# Minibinder design against a bacterial STAS domain-containing protein

Target sequence: MRAAMPEYYEIKIMGHLDLHWSDWFAGMKLTHLEGDETLLAGTLPDQAALHSLLERIRDLNLTLILVNCGSPSTQDADKNNKE

Starting minibinder: SLPRRMNLLEALEYLRENSSALRPGQREAVEFHRNFVKEPIEEGETNLPYLEFDEEKEEYRVASPSVPEYFYSIVRIVLMLLKRVVEAKRQ

This is the structural model for those sequences.
Amino acid sequence: MRAAMPEYYEIKIMGHLDLHWSDWFAGMKLTHLEGDETLLAGTLPDQAALHSLLERIRDLNLTLILVNCGSPSTQDADKNNKE
Amino acid sequence: SLPRRMNLLEALEYLRENSSALRPGQREAVEFHRNFVKEPIEEGETNLPYLEFDEEKEEYRVASPSVPEYFYSIVRIVLMLLKRVVEAKRQ
Repeated sequence: MRAAMPEYYEIKIMGHLDLHWSDWFAGMKLTHLEGDETLLAGTLPDQAALHSLLERIRDLNLTLILVNCGSPSTQDADKNNKE
Repeated sequence: SLPRRMNLLEALEYLRENSSALRPGQREAVEFHRNFVKEPIEEGETNLPYLEFDEEKEEYRVASPSVPEYFYSIVRIVLMLLKRVVEAKRQ
């Protein structure tokens, strides 16, 4: 069996979405960025979940800026060993 | 035809009742946000933003002097969906 593995995604859209929209976007964490942008970040279980989320972005006529898959390096240099 | 002025909840109801121009996912978004807007009202929030039709631009715009941050994104999405409905009614 070759199942899709959960992957970490960062999806940036134009505009600010309030944090309560998290449930609409598959529970992803929403962060407001400078320049009227919103970052959606979190783990999605497979590609179908990713495409469903992108479809929701399209249905709301939101402008997709970028999609990154996979975490930045997990070395301590990126995380100050603090949560 | 087109309402001259609606508060945010009335606008979401209008979108639900005039949803033929909306894709199924957009209709789901209307229902989701309609329920979400009701929660503040039921908890005592009474300052819903108002939207009004701008005759010169033929589109809706915010008419309230301020919009609580809680409603910023919802208002923006509603205005976008209203634009689709307005365009459909003109054609």

All structures and binding changes described here are computed predictions, not measurements.

## 1. Y70I/S73D

Predicted binding under Y70I/S73D is roughly preserved. In a binder loop, Tyr70 rests against the target's His20, which the smaller Ile only grazes. On binder helix 3, Ser73 hydrogen-bonds to the target's Asp18 and Trp21; Asp keeps the Trp21 bond, bonds to the Asp18 backbone and adds contact with Leu17. Gains and losses may cancel. The starting design remains the baseline, the design each new variant is built on and compared with.

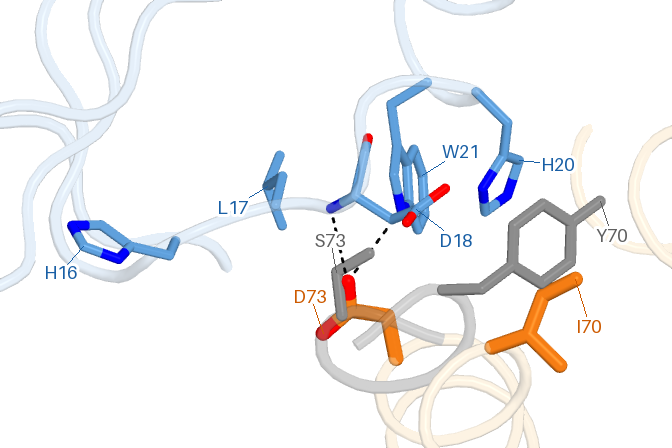
Y70I/S73D near target His16, Leu17, Asp18, His20 and Trp21, with old side chains gray, new ones orange and target residues blue. These views use one predicted model apiece and draw its polar contacts as dashes; the text follows the consensus of the predictions, so the two can differ.

## 2. E69R

The E69R mutation leaves predicted affinity about the same. Glu and Arg alike only brush the target's Asp18 from this binder loop, probably too lightly for the charge reversal to help. The baseline stays.

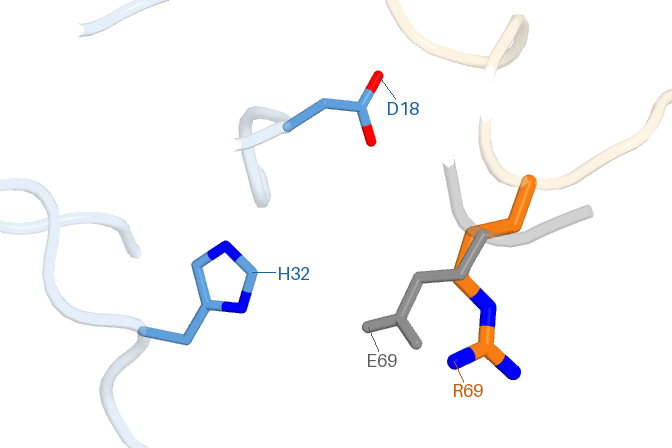
E69R with target Asp18 and His32.

## 3. R23K/I74T

Set against the baseline, R23K/I74T is predicted to bind better. Lys23, in a binder loop, keeps the salt bridge to target Asp59 and still lies near the positive Arg58, but loses arginine's bond to the Arg58 backbone and its packing against Asp59. On helix 3, Ile74 merely skims target His20, whereas Thr74 hydrogen-bonds to Asp18 through both backbone and side chain. Binder Ser73 loses its hold on Trp21.

A hydroxyl suits a neighboring carboxylate, although this pair cannot show which mutation is responsible. Both enter the baseline.

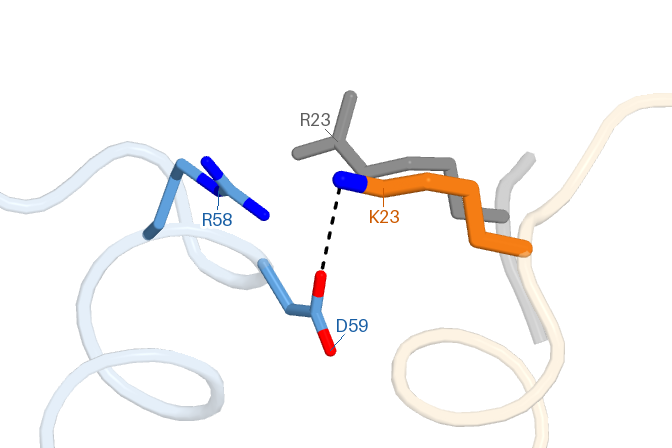
R23K with target Arg58 and Asp59.

## 4. E69Q

Binding-wise, the E69Q variant is predicted to be severely impaired. Binder Glu69 has only marginal contact with target Asp18, yet with Gln the complex cannot be modelled reliably. The contacts do not explain this, especially as Arg was tolerated on the earlier baseline. Glu69 stays.

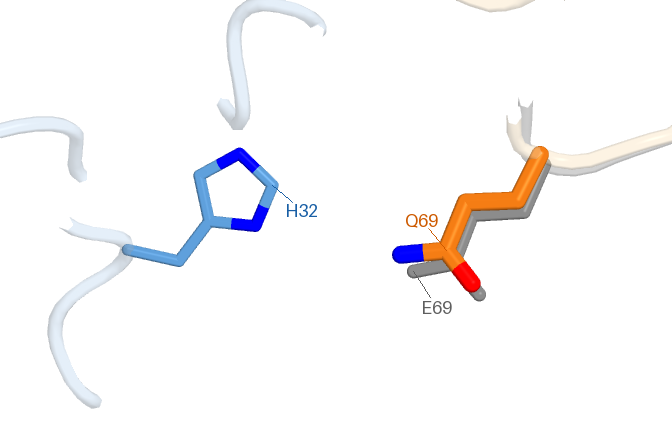
E69Q, laid onto the earlier design's pose, with target His32.

## 5. Y70Q

For Y70Q, predicted binding deteriorates sharply. Binder Tyr70 lies against target His20, and the Gln variant has no dependable placement on the target. Since Ile was tolerated alongside S73D, this loop position may need nonpolar character more than a ring. Tyr70 is retained.

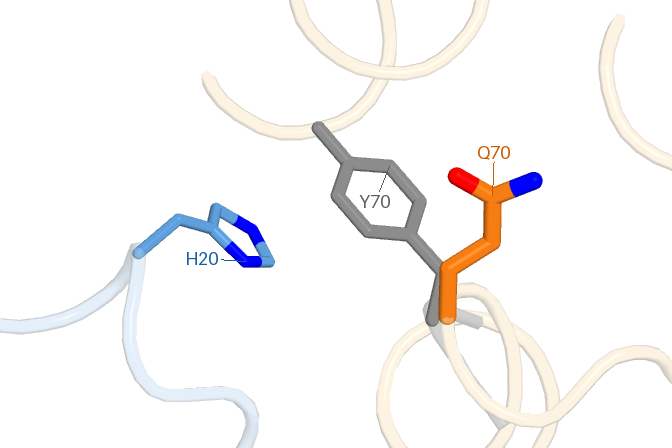
Y70Q with target His20.

## 6. Y72P

Modelled binding under Y72P is improved. Neither Tyr nor Pro does more than graze target Asp18, but other contacts shift: binder Phe71 replaces Tyr70 against His20, and binder Ala29 reaches Trp21. Proline restricts the backbone and often fits the beginning of a helix, so here, at the start of helix 3, it may help position the preceding loop. Pro72 joins the baseline.

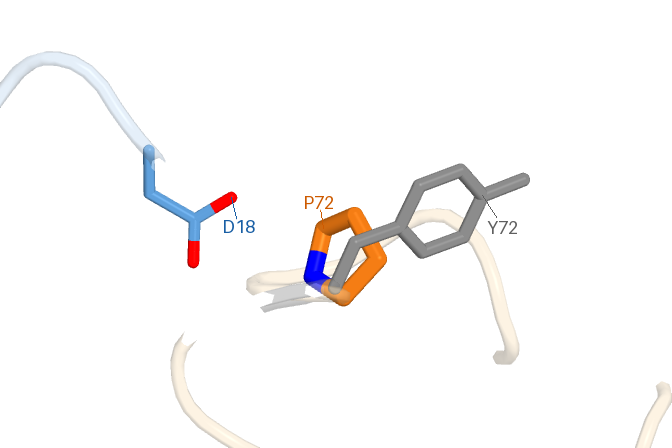
Y72P with target Asp18.

## 7. M80L

The M80L mutation badly compromises predicted affinity. On binder helix 3, both Met and Leu contact target Leu60 and Asn61. However, binder Ala29 trades Trp21 for Leu60, and the hydrogen bond to Trp21 passes from binder Thr74 to Ser73. Branched Leu may seat the helices differently from flexible Met, though the contacts hardly explain so large a loss. Met80 stays.

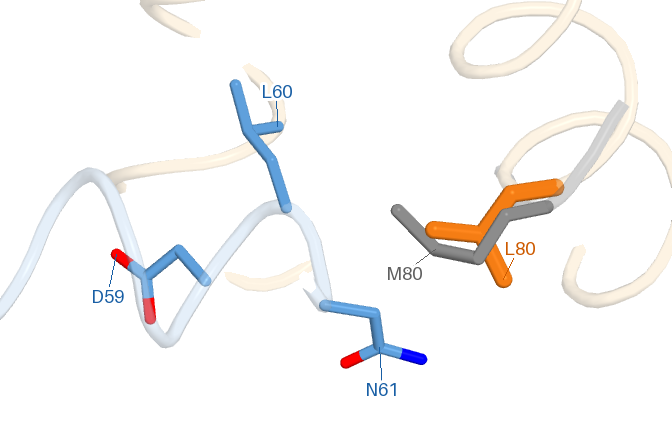
M80L with target Asp59, Leu60 and Asn61.

## 8. H33M

Compared with the baseline, H33M has superior predicted binding. His33, on binder helix 2, touches target His20 and Trp21 and hydrogen-bonds to His20; Met contacts only Trp21. Binder Thr74 also loses a bond to His20, while Phe36 gains contact with Trp21. Nonpolar packing around the indole ring appears to be worth more than those bonds. Met33 is carried forward.

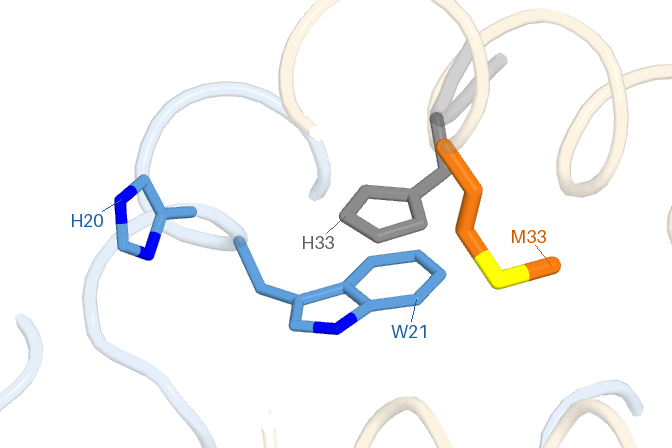
H33M with target His20 and Trp21.

## 9. T74M

The T74M variant is expected to bind less well. Binder Thr74 hydrogen-bonds to target Asp18 and Trp21, whereas Met finds no lasting contact. The binder also loses the Ser73 backbone bond to Asp18 and the Phe36 contact with Trp21. This isolated change suggests that a small polar side chain fits here, consistent with the earlier gain when Thr replaced Ile. Thr74 stays.

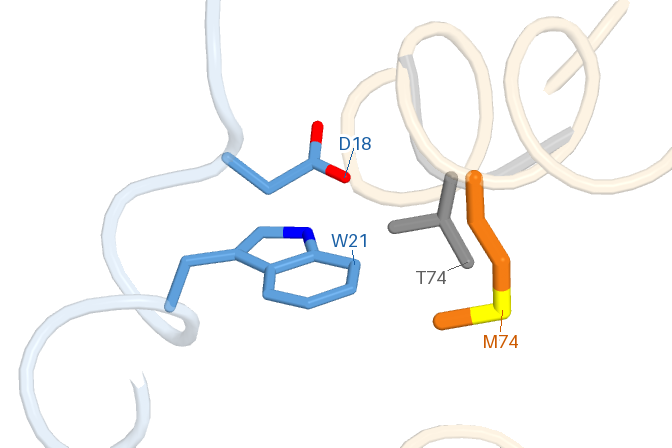
T74M with target Asp18 and Trp21.

## 10. F32G/F71Y

With F32G/F71Y, predicted binding falls steeply. Phe32, on binder helix 2, spans target Trp21, Asp23 and Trp24, and Gly gives up all of this contact. Tyr71 meets target His20 just as Phe does. Losing the ring at 32, perhaps along with helix stability, is the likelier cause, but neither mutation is tested alone. The baseline is unchanged.

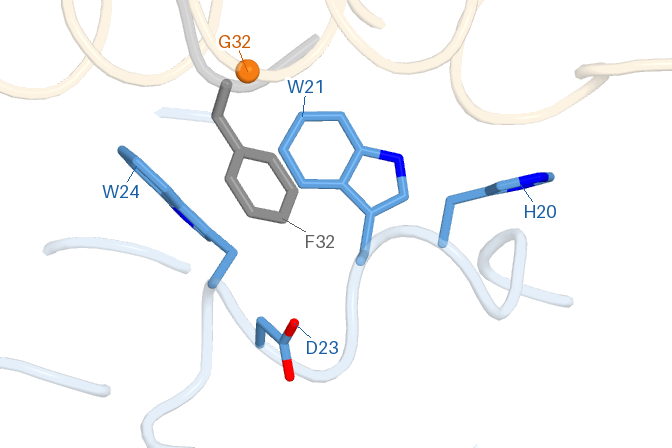
F32G with target His20, Trp21, Asp23 and Trp24.

## 11. M33W/F71S

Computed binding under M33W/F71S is greatly impaired. Binder Trp33 still contacts target Trp21, but binder Phe36 no longer does. Ser71 exchanges phenylalanine's packing against His20 for hydrogen bonds to target Asp18 and the His16 backbone, and the bonds of binder Ser73 rearrange. Trp may crowd the site, or the new bonds may be a poor substitute for ring packing. Neither mutation is kept.

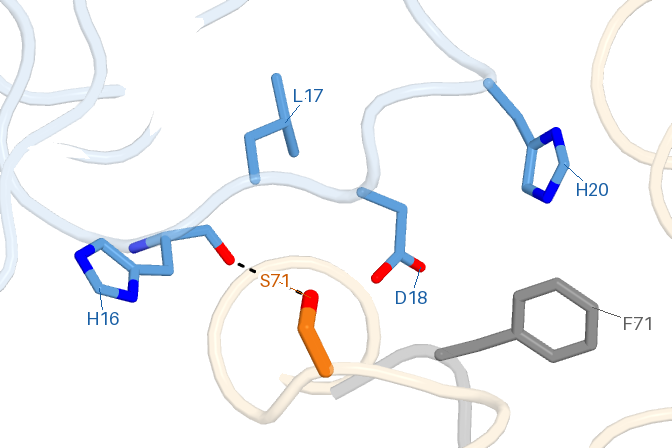
F71S with target His16, Leu17, Asp18 and His20.

## 12. E28L/I77T

The E28L/I77T pair reduces predicted affinity. On binder helix 2, Leu28 lies against target Trp24 as Glu does. On helix 3, Ile77 bridges target Trp21 and Leu60; Thr keeps Leu60 and bonds to its backbone, but loses Trp21. That lost hydrophobic contact is a plausible cause, though Leu28 may contribute. The baseline stands.

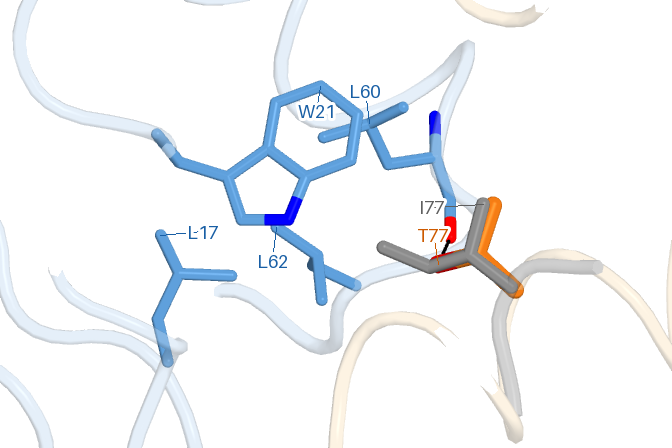
I77T with target Leu17, Trp21, Leu60 and Leu62.

## 13. A29G/F36L

Against the baseline, A29G/F36L is far inferior in predicted binding. Ala29, on binder helix 2, nestles against target Trp21 and Trp24, while Gly only skims Trp24 and Leu60. Leu36 keeps phenylalanine's partners, target His20 and Trp21. Elsewhere, binder Phe71 leaves His20 and Thr74 loses its backbone bond to Asp18. Removing a snug methyl group may loosen the interface, but the two effects cannot be separated. Both mutations are dropped.

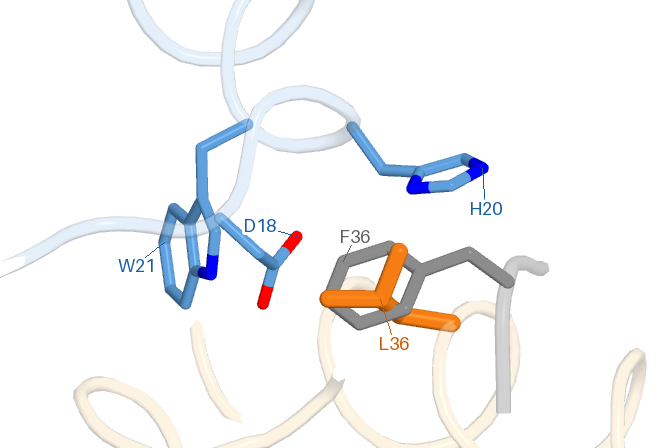
F36L with target Asp18, His20 and Trp21.

## 14. F32P/S73E

For F32P/S73E, predicted binding deteriorates. Binder Pro32 retains only target Trp24, losing Trp21 and Asp23, and may distort helix 2. Binder Ser73 hydrogen-bonds to target Asp18, whereas the longer Glu lies along Gly15, His16 and Leu17 without those bonds. A new backbone bond from binder Phe71 to Asp18 does not appear to compensate. Either mutation could be responsible, and neither is kept.

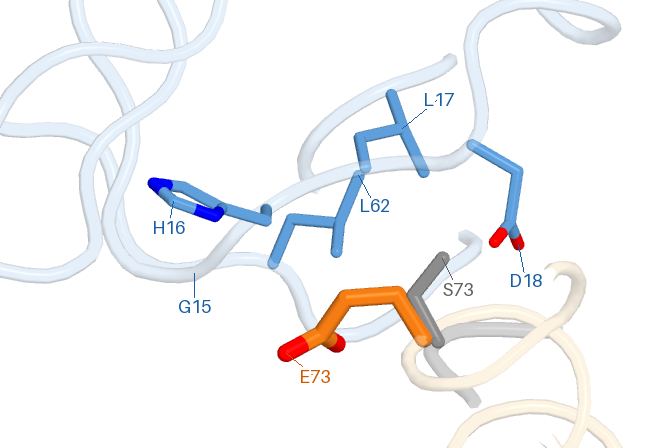
S73E with target Gly15, His16, Leu17, Asp18 and Leu62.

## 15. E28Y/F36H

Predicted binding under E28Y/F36H is much weaker. Binder Tyr28 keeps the contact with target Trp24, but His36 touches only His20, losing phenylalanine's contact with Trp21. Binder Phe32 gains His20 as Phe71 loses it. A more polar ring at 36 may cover Trp21 poorly, although Tyr28 could share the blame. The baseline holds.

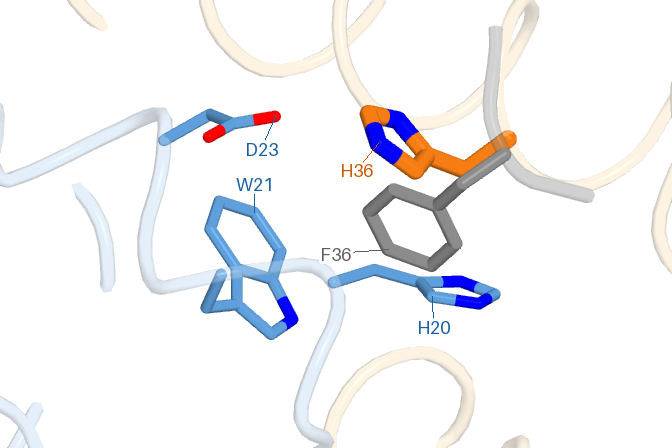
F36H with target His20, Trp21 and Asp23.

## 16. K23R/P72R

The K23R/P72R pair lowers predicted affinity. Binder Arg23 keeps the salt bridge to target Asp59 and restores the bond to the Arg58 backbone. Arg72, like Pro, only brushes target Asp18, but binder Phe71 loses His20. Because that contact arrived with Pro72, the result fits a loop-positioning role for proline, without ruling out a cost from Arg23. Lys23 and Pro72 remain.

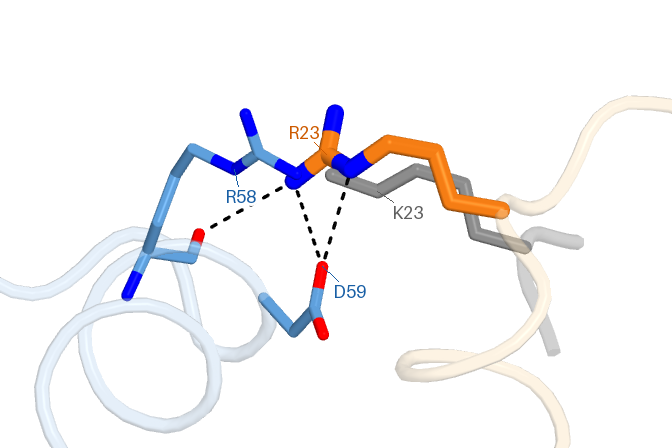
K23R with target Arg58 and Asp59.

## 17. F36M

Binding-wise, the F36M variant is predicted to be essentially unchanged. Binder Met36 contacts target His20 and Trp21 just as Phe does, suggesting that a long nonpolar side chain can stand in for the ring. With no clear gain, Phe36 stays.

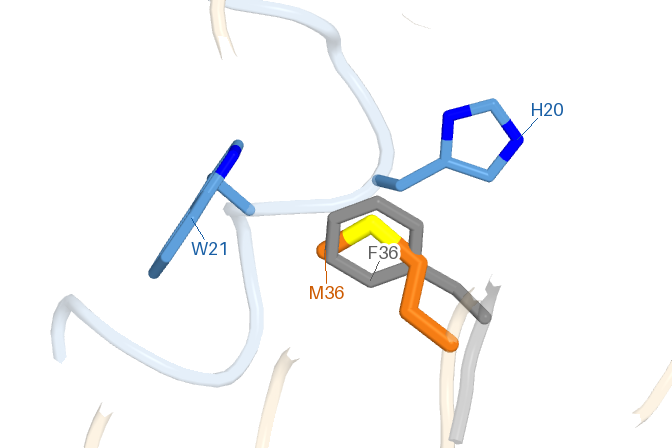
F36M with target His20 and Trp21.

## The final design and what the target favors

The best design combines R23K/H33M/Y72P/I74T. It is predicted to bind far better than the starting design, and its interface is modelled with confidence.

Final sequence: SLPRRMNLLEALEYLRENSSALKPGQREAVEFMRNFVKEPIEEGETNLPYLEFDEEKEEYRVASPSVPEYFPSTVRIVLMLLKRVVEAKRQ

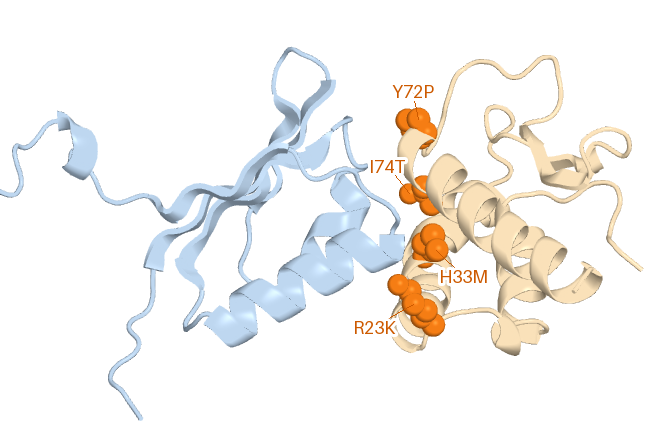
The final complex, with the target pale blue, the binder pale orange and side chains that differ from the start as orange spheres.

The predictions favor nonpolar cover for the target's His20, Trp21 and Trp24. The binder supplies it with a small Ala at 29, Phe at 32 and 71, flexible Met at 33, and Phe or Met at 36. Ile77 links Trp21 to Leu60, and position 80 prefers Met to Leu against Leu60 and Asn61.

Target Asp18 favors short hydrogen-bonding partners, binder Ser73 and Thr74, with Pro72 just before them. Target Asp59 pairs with a positive residue at binder position 23, and its backbone bonds to Gln26, which is never varied.

The single mutations to avoid are Gln at 69 or 70, Met at 74 and Leu at 80. Paired mutations argue more tentatively against Gly or Pro in the contact face of helix 2, Trp at 33, replacing Glu28 with Leu or Tyr, and polar residues at 36, 71 or 77. Overall, the predictions reward hydrogen bonds around Asp18, but generally not at the expense of packing around Trp21.